Our target was a DUF2442 domain-containing protein from Cellvibrio sp. PSBB006, shown here as a sequence that may be only one domain of it: MPELSVKKAKHIKSHILDIEFSDGEHRLVDFAPFIFSVGHPDYERYKSESGFLTFKIEDGNLNWDDYTMIFPVEDLYSGKLAR
Our binder was an antibody Fv, a heavy and a light variable domain, and it started out as: VH: DVQLQESGPSLVKPSQTLSLTCSVTGDLITKGSWSWIRKFPGNRLEYMGYVNKYDSGFYNPSLKSRISITRDTSKNQYYLDLNSVTTEDTATYYCANRSLKYWGQGTLVTVSA VL: DIVLTQSPATLSVTPGNSVSLSCRASQSVRRLLHWYQQKSHESPRLLIKFASSLVSGIPSRFSGSGSGTDFTLSINSVETEDFGMYFCQQLYQFGPTFGGGTKLEIK

A model of the two together, with the target as the first chain:
């Protein structure tokens, strides 16, 4: 099967993105539970909406700050962002 | 075309501090995160850490008590300081961006009495 | 820490033949794995992103496959310029780690 990839991501509110995948499916993904619970210093800036919205779509995935924060595409698709 | 270049001493004595500079051209270090990596004799690579655009970062736990990575945005440079070196710190040291896409040429640092 | 084990440590090949290099992770990294090439006297060069995505400018004879814990870098019809070290690197666990490398050398 072709590998699943992120095509588009639209900010809905707060830390929620509407993500369109390569199969045409959309998922509403809430990043706040991960961001506010992980406790790592490098993720503190993503608690603000302005910091969170610095992501870019690169190589079929969401990328924050040169892979400082990145999620497996499968985890974005399922909505399970735990590590 | 981002380019990185390491500079600093090629020989450091045990117990001293190894200090290296990475000069970046083709982009501003103010916007990214910037890493140090080293390659030991025998070709083992070790990720040492990075400094981010907020002057904070990550340090490999095996080095945490000895390592500092800092930057000077006015010079477009960032730095590695590794304290209390031993002969086991002999390696080729590379600077690279956070995603490890752009690398410097590397500089061999030998730690020897 | 996630340990990446590369095999074989050294692979001797005659130019024109094809090879496969293995990288195994001690736990699943999904597809968050990169491959690098390092030729003598050069810095590492990114070849493959996310297990299978070929970097722009890298020859199509290079390919990557796998997910989870087992990954393969394949080189079809090895050329003399391909000899050197190959490393895998994971981005799943914070604080990336590298495999021990495979040396590709002329037979």
């Amino acid at each position: 099967m072709p590998e699943l990839s992120v095509k588009k991501a639209k900010h809905i509110k707060s830390h929620i993105l509407d993500i369109e995948f390569s199969d045409g499916e959309h998922r509403l993904v809430d990043f706040a539970p991960f961001i506010f619970s992980v406790g790592h210093p490098d993720y503190e800036r993503y608690k603000s909406e302005s910091g969170f919205l610095t992501f870019k779509i690169e190589d079929g995935n969401l990328n924050w700050d040169d892979y400082t924060m990145i999620f497996p595409v499968e985890d974005l698709y399922s909505g399970k962002l735990a590590r | 075309d981002v380019q990185l270049q390491e500079s600093g001493p090629s020989l450091v004595k045990p117990s001293q501090t190894l200090s290296l500079t990475c000069s970046v051209t083709g982009d501003l270090i103010t916007k990214g995160s910037w890493s140090w990596i080293r390659k030991f004799p025998g070709n083992r690579l070790e990720y040492m850490g990075y400094v981010n655009k907020y002057d904070s970062g990550f340090y490999n736990p095996s080095l945490k008590s000895r390592i500092s990575i800092t930057r000077d945005t006015s010079k477009n440079q960032y730095y590695l300081d590794l304290n209390s070196v031993t002969t086991e710190d002999t390696a080729t040291y590379y600077c690279a961006n956070r995603s490890l896409k752009y690398w410097g040429q590397g500089t061999l640092v030998t730690v020897s009495a | 820490d996630i340990v990446l084990t590369q095999s074989p440590a050294t692979l001797s090949v005659t130019p024109g033949n094809s090879v496969s290099l293995s990288c195994r992770a001690s736990q699943s990294v999904r597809r968050l794995l990169h491959w690098y090439q390092q030729k003598s006297h050069e810095s590492p060069r990114l070849l493959i992103k996310f297990a299978s995505s070929l970097v722009s400018g890298i020859p199509s004879r290079f390919s990557g496959s796998g997910s989870g814990t087992d990954f393969t870098l394949s080189i079809n019809s090895v050329e003399t310029e391909d000899f050197g070290m190959y490393f895998c690197q994971q981005l799943y666990q914070f604080g990336p780690t590298f495999g021990g490398g495979t040396k590709l050398e002329i037979k």

Everything I'll call stronger or weaker rests on modelled complexes and computed interface scores; nobody measured an affinity. Residues are counted straight along each chain.

The site had two characters. Much of it was acidic: target Glu3, Asp42, Asp59, Asp65, Asp66 and Asp75. Between those acids lay a greasier patch of target Tyr67, Ile70 and Pro72. In the starting model, heavy Tyr50 hydrogen-bonded to target Asp42, heavy Lys53 paired with Asp65, and heavy Arg98 lay against Asp66. On the light chain, Arg30, Arg31 and Lys49 formed salt bridges with target Asp75, Glu3 and Asp59, while Phe50 sat across Asp59, Tyr67 and Ile70. That was our first parent. Before each answer, try a guess.

The first round was heavy S33A, in the first heavy loop. Our model estimated that this mutation did not change binding. Heavy Ser33 had made only glancing contact with target Asp66 and Thr68, and Ala33 kept just a light touch on Asp66. Losing one hydroxyl probably cost little because it had been doing little. Heavy Phe58 also settled against target His40, with no visible benefit. The parent stayed.

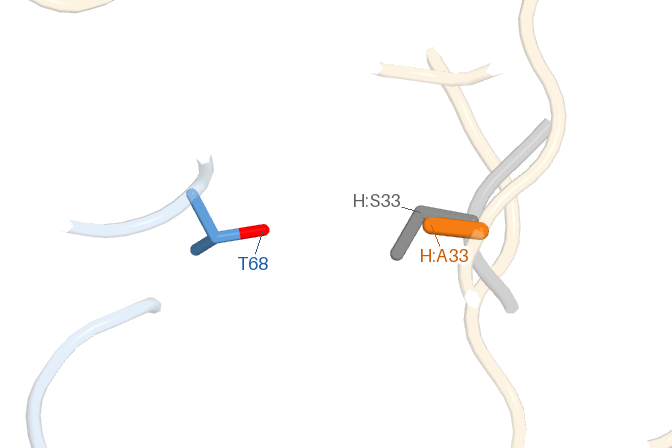
Heavy S33A near target Thr68, with the old side chain in gray, the new one in orange and the target in blue. Throughout, dashed lines are the polar contacts of just the one model drawn; only those that persist from model to model count as bonds in the text.

Next came heavy S99A/light L32F. With this pair, predicted binding weakened by a large margin. Heavy Ser99, in the third heavy loop, had rested on target Tyr67, and light Leu32, in the first light loop, on target Pro72. The variant had no trustworthy modelled interface, so there were no new contacts to read. Perhaps the bulkier phenylalanine fitted poorly, but the round couldn't separate the two changes. We kept the parent.

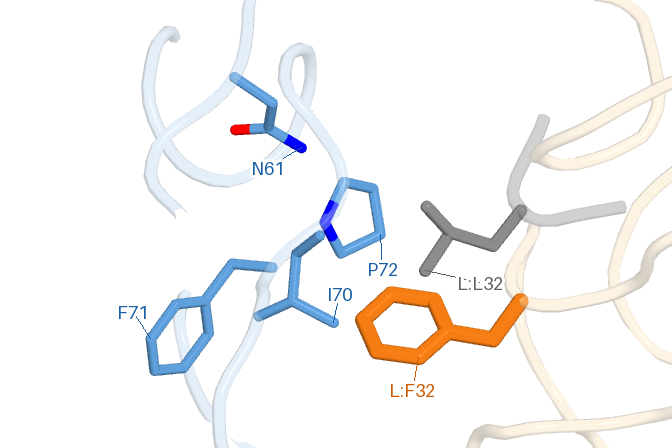
Light L32F beside target Asn61, Ile70, Phe71 and Pro72.

Then we took heavy G57S/heavy N97E/light F50W. Binding after these three mutations was predicted to be much weaker. The two heavy positions had only brushed the target, Gly57 at Asp42 and Asn97 at Asp66. Light Phe50, in the second light loop, was the busy one, covering target Asp59, Tyr67 and Ile70. Glu97 would have put a negative charge near an aspartate, a plausible problem, though Trp50 was also a large change. The binding pose was too uncertain to settle it, and the parent stood.

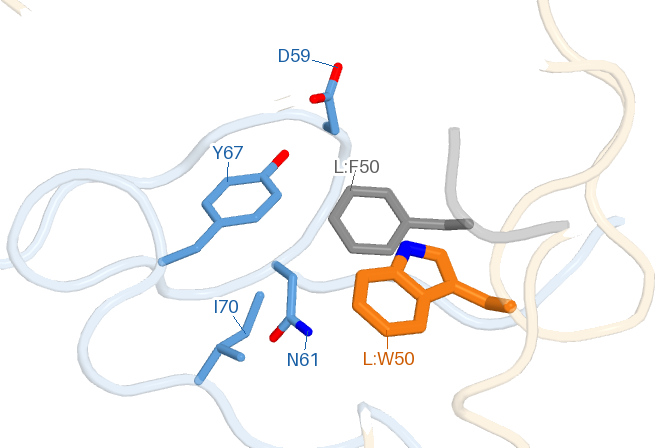
Light F50W facing target Asp59, Asn61, Tyr67 and Ile70.

The following round was heavy S56G/heavy R98K/light L91F. Our model estimated that the trio diminished binding, plainly though not drastically. Lys98 kept its place on target Asp66, and its side chain even gained hydrogen bonds to the backbone of Asp66 and Tyr67. Across the interface, light Leu91 had rested on target Tyr67, whereas Phe91 only grazed Ile70. Its neighbor, light Tyr92, lost its contacts with target Arg83, including a hydrogen bond from its own backbone. My inference is that the losses on the light side outweighed the new hydrogen bonds. The parent was unchanged.

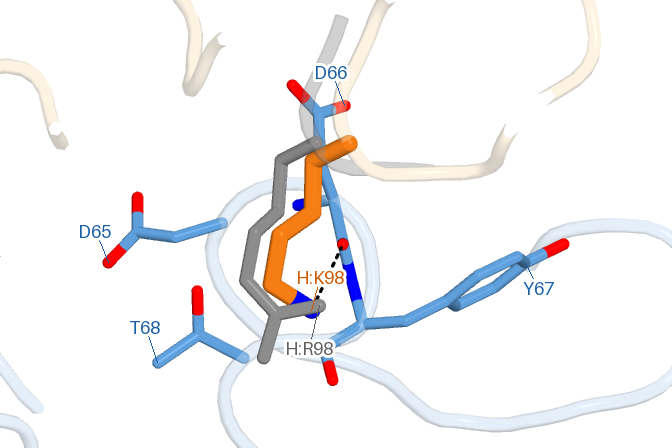
Heavy R98K near target Asp65, Asp66, Tyr67 and Thr68.

With heavy S33Y/light Y92E, predicted binding weakened severely. We already knew that heavy position 33 tolerated alanine, but tyrosine is far larger. Light Tyr92, in the third light loop, had packed on target Pro72 and Arg83. Glutamate gives up the aromatic ring that suited the proline, which may have hurt, even with an arginine nearby. The model offered no dependable arrangement for the pair, so blame couldn't be assigned. Back to the parent.

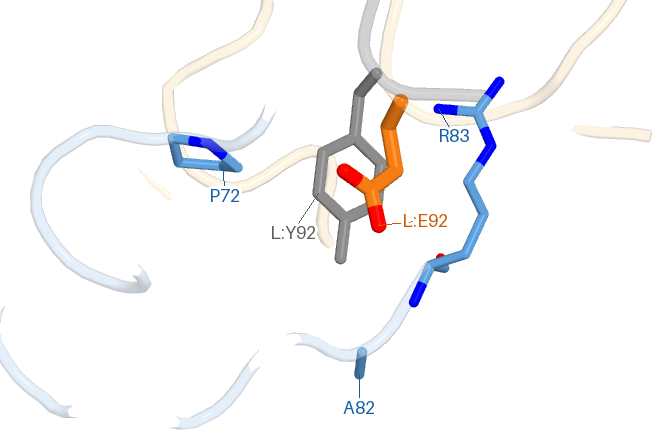
Light Y92E near target Pro72, Ala82 and Arg83.

We moved on to heavy G57Y/light R31N/light F50S. Binding after this triple change was predicted to be far weaker. Light Arg31 had formed a salt bridge with target Glu3, and asparagine carries no charge to replace it. Serine at light 50 also removed the aromatic ring from the greasy patch. Either loss could have mattered, as could a bulky tyrosine at heavy 57, and the interface was not reliably modelled. The parent held.

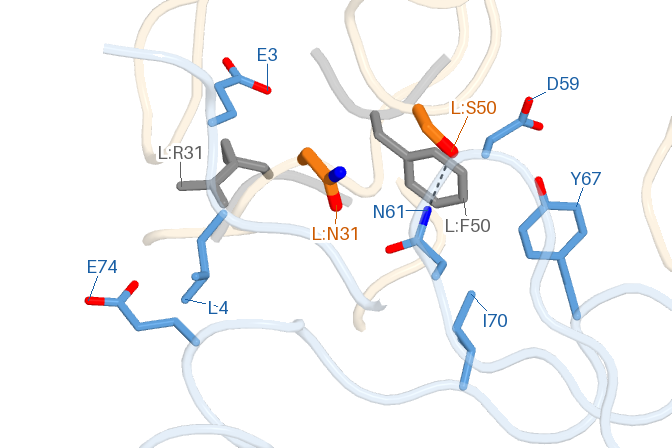
Light F50S and R31N, with target Glu3, Leu4, Asp59, Asn61, Tyr67, Ile70 and Glu74.

Next was heavy S99R/light L32N/light F50L. Our model estimated that the combination strongly diminished binding. Arginine put a positive charge at heavy 99, close to target acids, which sounds attractive. But the same round swapped light Leu32 for a polar residue beside target Pro72 and took the ring from light 50. Those losses may have undone any help from the charge. With no reliable pose, Arg99 itself remained untested, and the parent carried on.

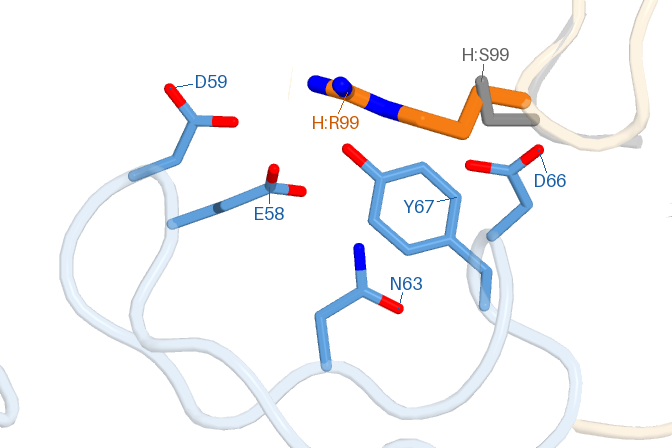
Heavy S99R laid onto the earlier design's pose, near target Glu58, Asp59, Asn63, Asp66 and Tyr67.

Then came a single mutation, light F50N. With it alone, predicted binding weakened drastically. This was the cleanest look we had at the position. Light Phe50 had covered target Asp59, Tyr67 and Ile70, and asparagine is smaller, polar and not aromatic. The likely reason is lost hydrophobic contact with Tyr67 and Ile70. No confident interface survived for a closer look, and we returned to the parent.

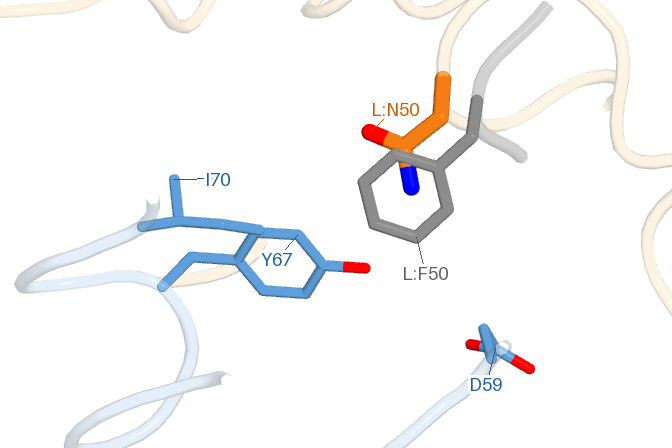
Light F50N opposite target Asp59, Tyr67 and Ile70.

The next set was heavy Y50S/heavy G57P/light L32Y. Binding after these mutations was predicted to be weaker, by a clear but moderate step. Light Tyr32 did well on paper: it packed on target Ile70 and Pro72 and hydrogen-bonded to Asn61 and to the backbone of Val73. Meanwhile heavy Ser50 lost both the packing and the hydrogen bond that Tyr50 had made with target Asp42, and light Phe50 let go of Ile70. Pro57 merely skimmed Pro41 and Asp42. The losses probably outweighed the gains, and the parent remained.

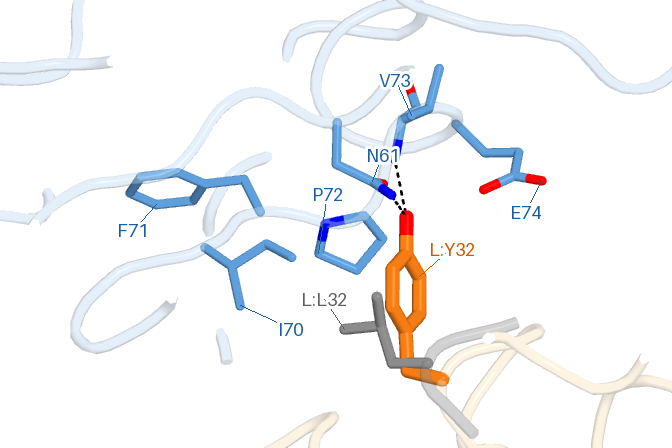
Light L32Y among target Asn61, Ile70, Phe71, Pro72, Val73 and Glu74.

We then tried heavy Y54N/light R30T/light L91F. Our model estimated that this trio greatly diminished binding. Light Arg30 had paired with target Asp75 and packed on Pro72, and threonine is neutral and shorter. Heavy Tyr54 had lain on target Arg45, a contact asparagine would struggle to match. The lost charge pair is a reasonable suspect, but three changes at once and an unclear pose left it at that. Same parent.

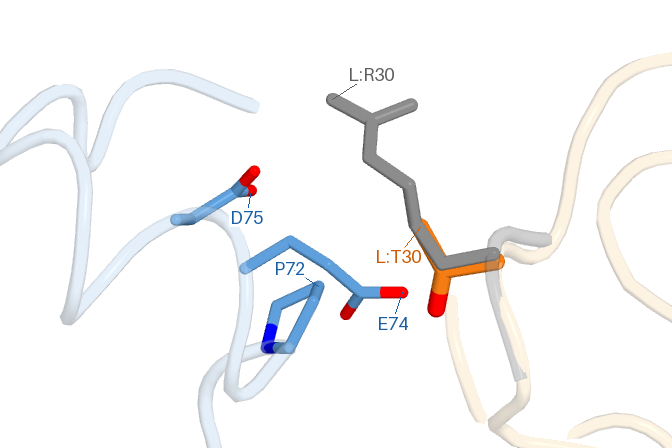
Light R30T laid onto the earlier design's pose, near target Pro72, Glu74 and Asp75.

With heavy S33P/light R31I, predicted binding again weakened sharply. Isoleucine removed the positive charge that light Arg31 had offered target Glu3, and I'd suspect that loss. Proline at heavy 33 was the other candidate, replacing a residue with only slight contacts. The model couldn't place the interface well enough to choose between them. Neither mutation was kept.

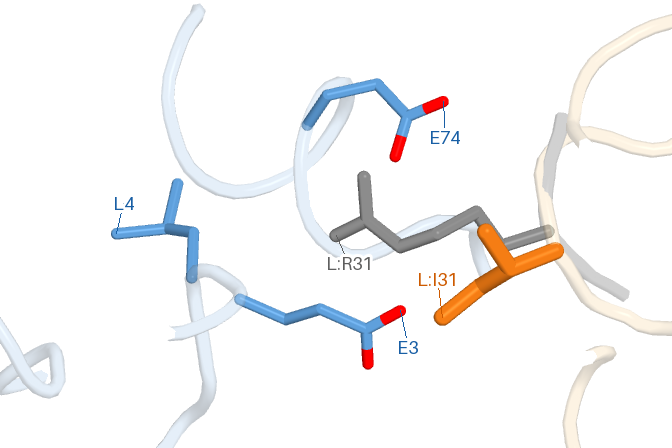
Light R31I near target Glu3, Leu4 and Glu74.

Now another single mutation, heavy S99K. Binding after S99K was predicted to be much stronger. Heavy Ser99 had only rested on target Tyr67; Lys99 kept that contact, packed on Asp66 as well, and formed salt bridges with Glu58 and Asp66. A positive charge between two acids is the natural explanation. Light Leu32 and Phe50 also picked up contacts, with target Ile70 and Asn61, while heavy Lys53 lost its salt bridge to Asp65. Lys99 went into the new parent.

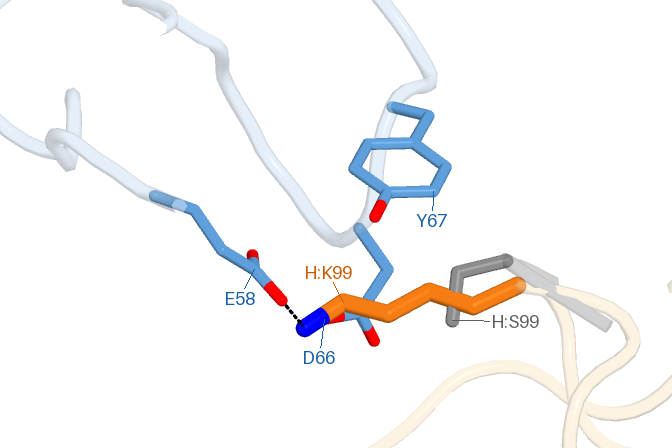
Heavy S99K with target Glu58, Asp66 and Tyr67.

On that parent we placed heavy Y54D/light R31G/light K49P. Our model estimated that these mutations diminished binding by a wide margin. Light Arg31 and Lys49 had formed salt bridges with target Glu3 and Asp59, and both positive charges went at once. Heavy Asp54 added a negative one where tyrosine had packed on Arg45. Losing the two positive charges facing acids probably hurt, though the unreliable pose hid each share. The Lys99 parent stayed.

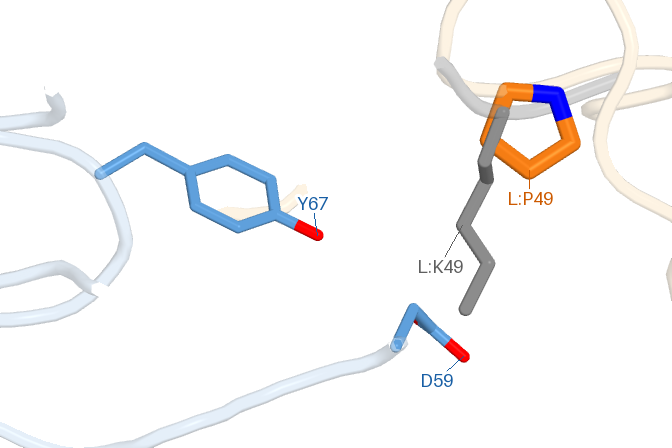
Light K49P laid onto the earlier design's pose, near target Asp59 and Tyr67.

Heavy S33P returned, this time as heavy G32R/heavy S33P. With this pair, predicted binding improved plainly. Pro33 now packed on target Asp66, which Ser33 had only brushed, while Arg32 still made only light contact there. The side chain of heavy Arg98 gained a hydrogen bond to the backbone of Tyr67. The fuller packing may have helped, but the two mutations weren't separated. Both joined the parent.

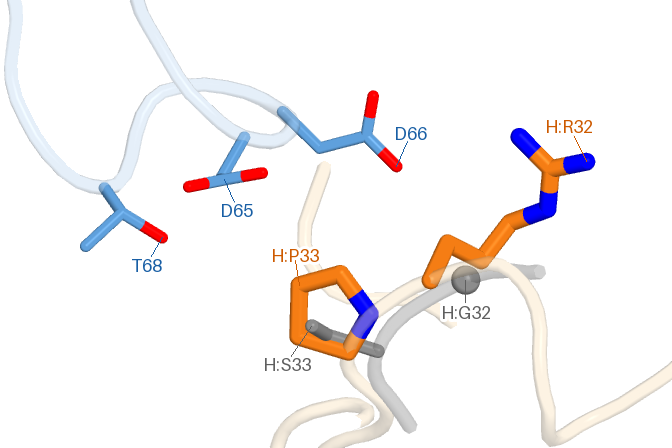
Heavy G32R and S33P near target Asp65, Asp66 and Thr68.

The last round was heavy F58H/light S53K/light F94P. Binding after these three was predicted to be stronger, again by a plain step. Heavy His58 packed on and hydrogen-bonded to target Asp42, which Phe58 had barely met. Light Lys53 reached Asp59, where Ser53 had touched nothing steadily. Light Pro94 kept His40, Asp42 and Tyr43 but gave up Thr68. Heavy Lys53 regained its salt bridge with Asp65, while Arg98 lost its newer hydrogen bond. Polar and positive groups meeting aspartates is my best guess at the gain, shared among the three. All were carried forward.

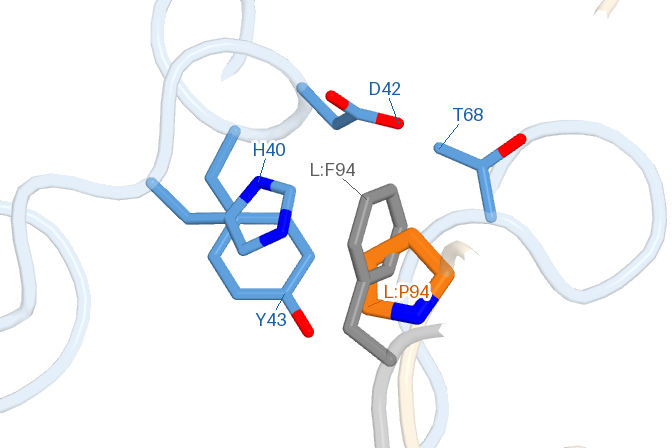
Light F94P near target His40, Asp42, Tyr43 and Thr68.

That made this the best design overall, predicted to bind far more strongly than the starting one: VH: DVQLQESGPSLVKPSQTLSLTCSVTGDLITKRPWSWIRKFPGNRLEYMGYVNKYDSGHYNPSLKSRISITRDTSKNQYYLDLNSVTTEDTATYYCANRKLKYWGQGTLVTVSA VL: DIVLTQSPATLSVTPGNSVSLSCRASQSVRRLLHWYQQKSHESPRLLIKFASKLVSGIPSRFSGSGSGTDFTLSINSVETEDFGMYFCQQLYQPGPTFGGGTKLEIK

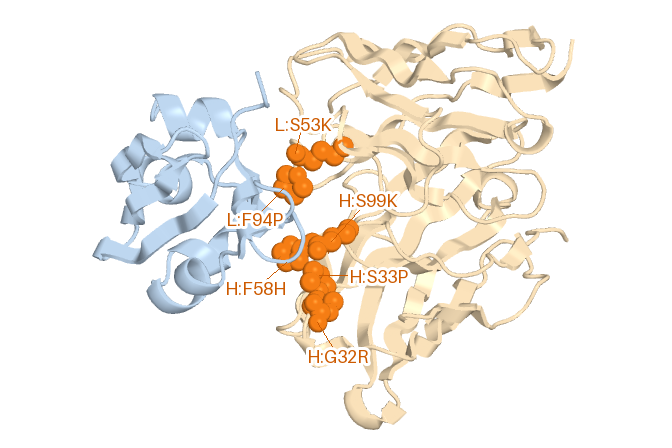
The final complex, with the target in pale blue, the binder in pale orange and the side chains that differ from the start as orange spheres.

So what do the predictions favor against this target? First, positive charge facing its acids. Heavy Lys99 is the best-supported case, because it was tested alone; arginine there was never isolated. Light Arg30, Arg31 and Lys49 face Asp75, Glu3 and Asp59, and every replacement tried lost badly, though always in company.

Second, keep phenylalanine at light 50, over Tyr67 and Ile70. Asparagine failed by itself; tryptophan, serine and leucine failed only in mixed rounds. Leucine at light 32 and 91 and tyrosine at light 92 look worth keeping too, with the same caution.

Third, meet Asp42 with heavy Tyr50 and His58, and leave Tyr54 against Arg45. At heavy 33, alanine was neutral, and proline appeared in both a losing and a winning pair, so judge it by its partners.

Avoid stripping positive charges from the light chain, shrinking light Phe50, or trusting a new hydrogen bond to make up for contacts lost elsewhere.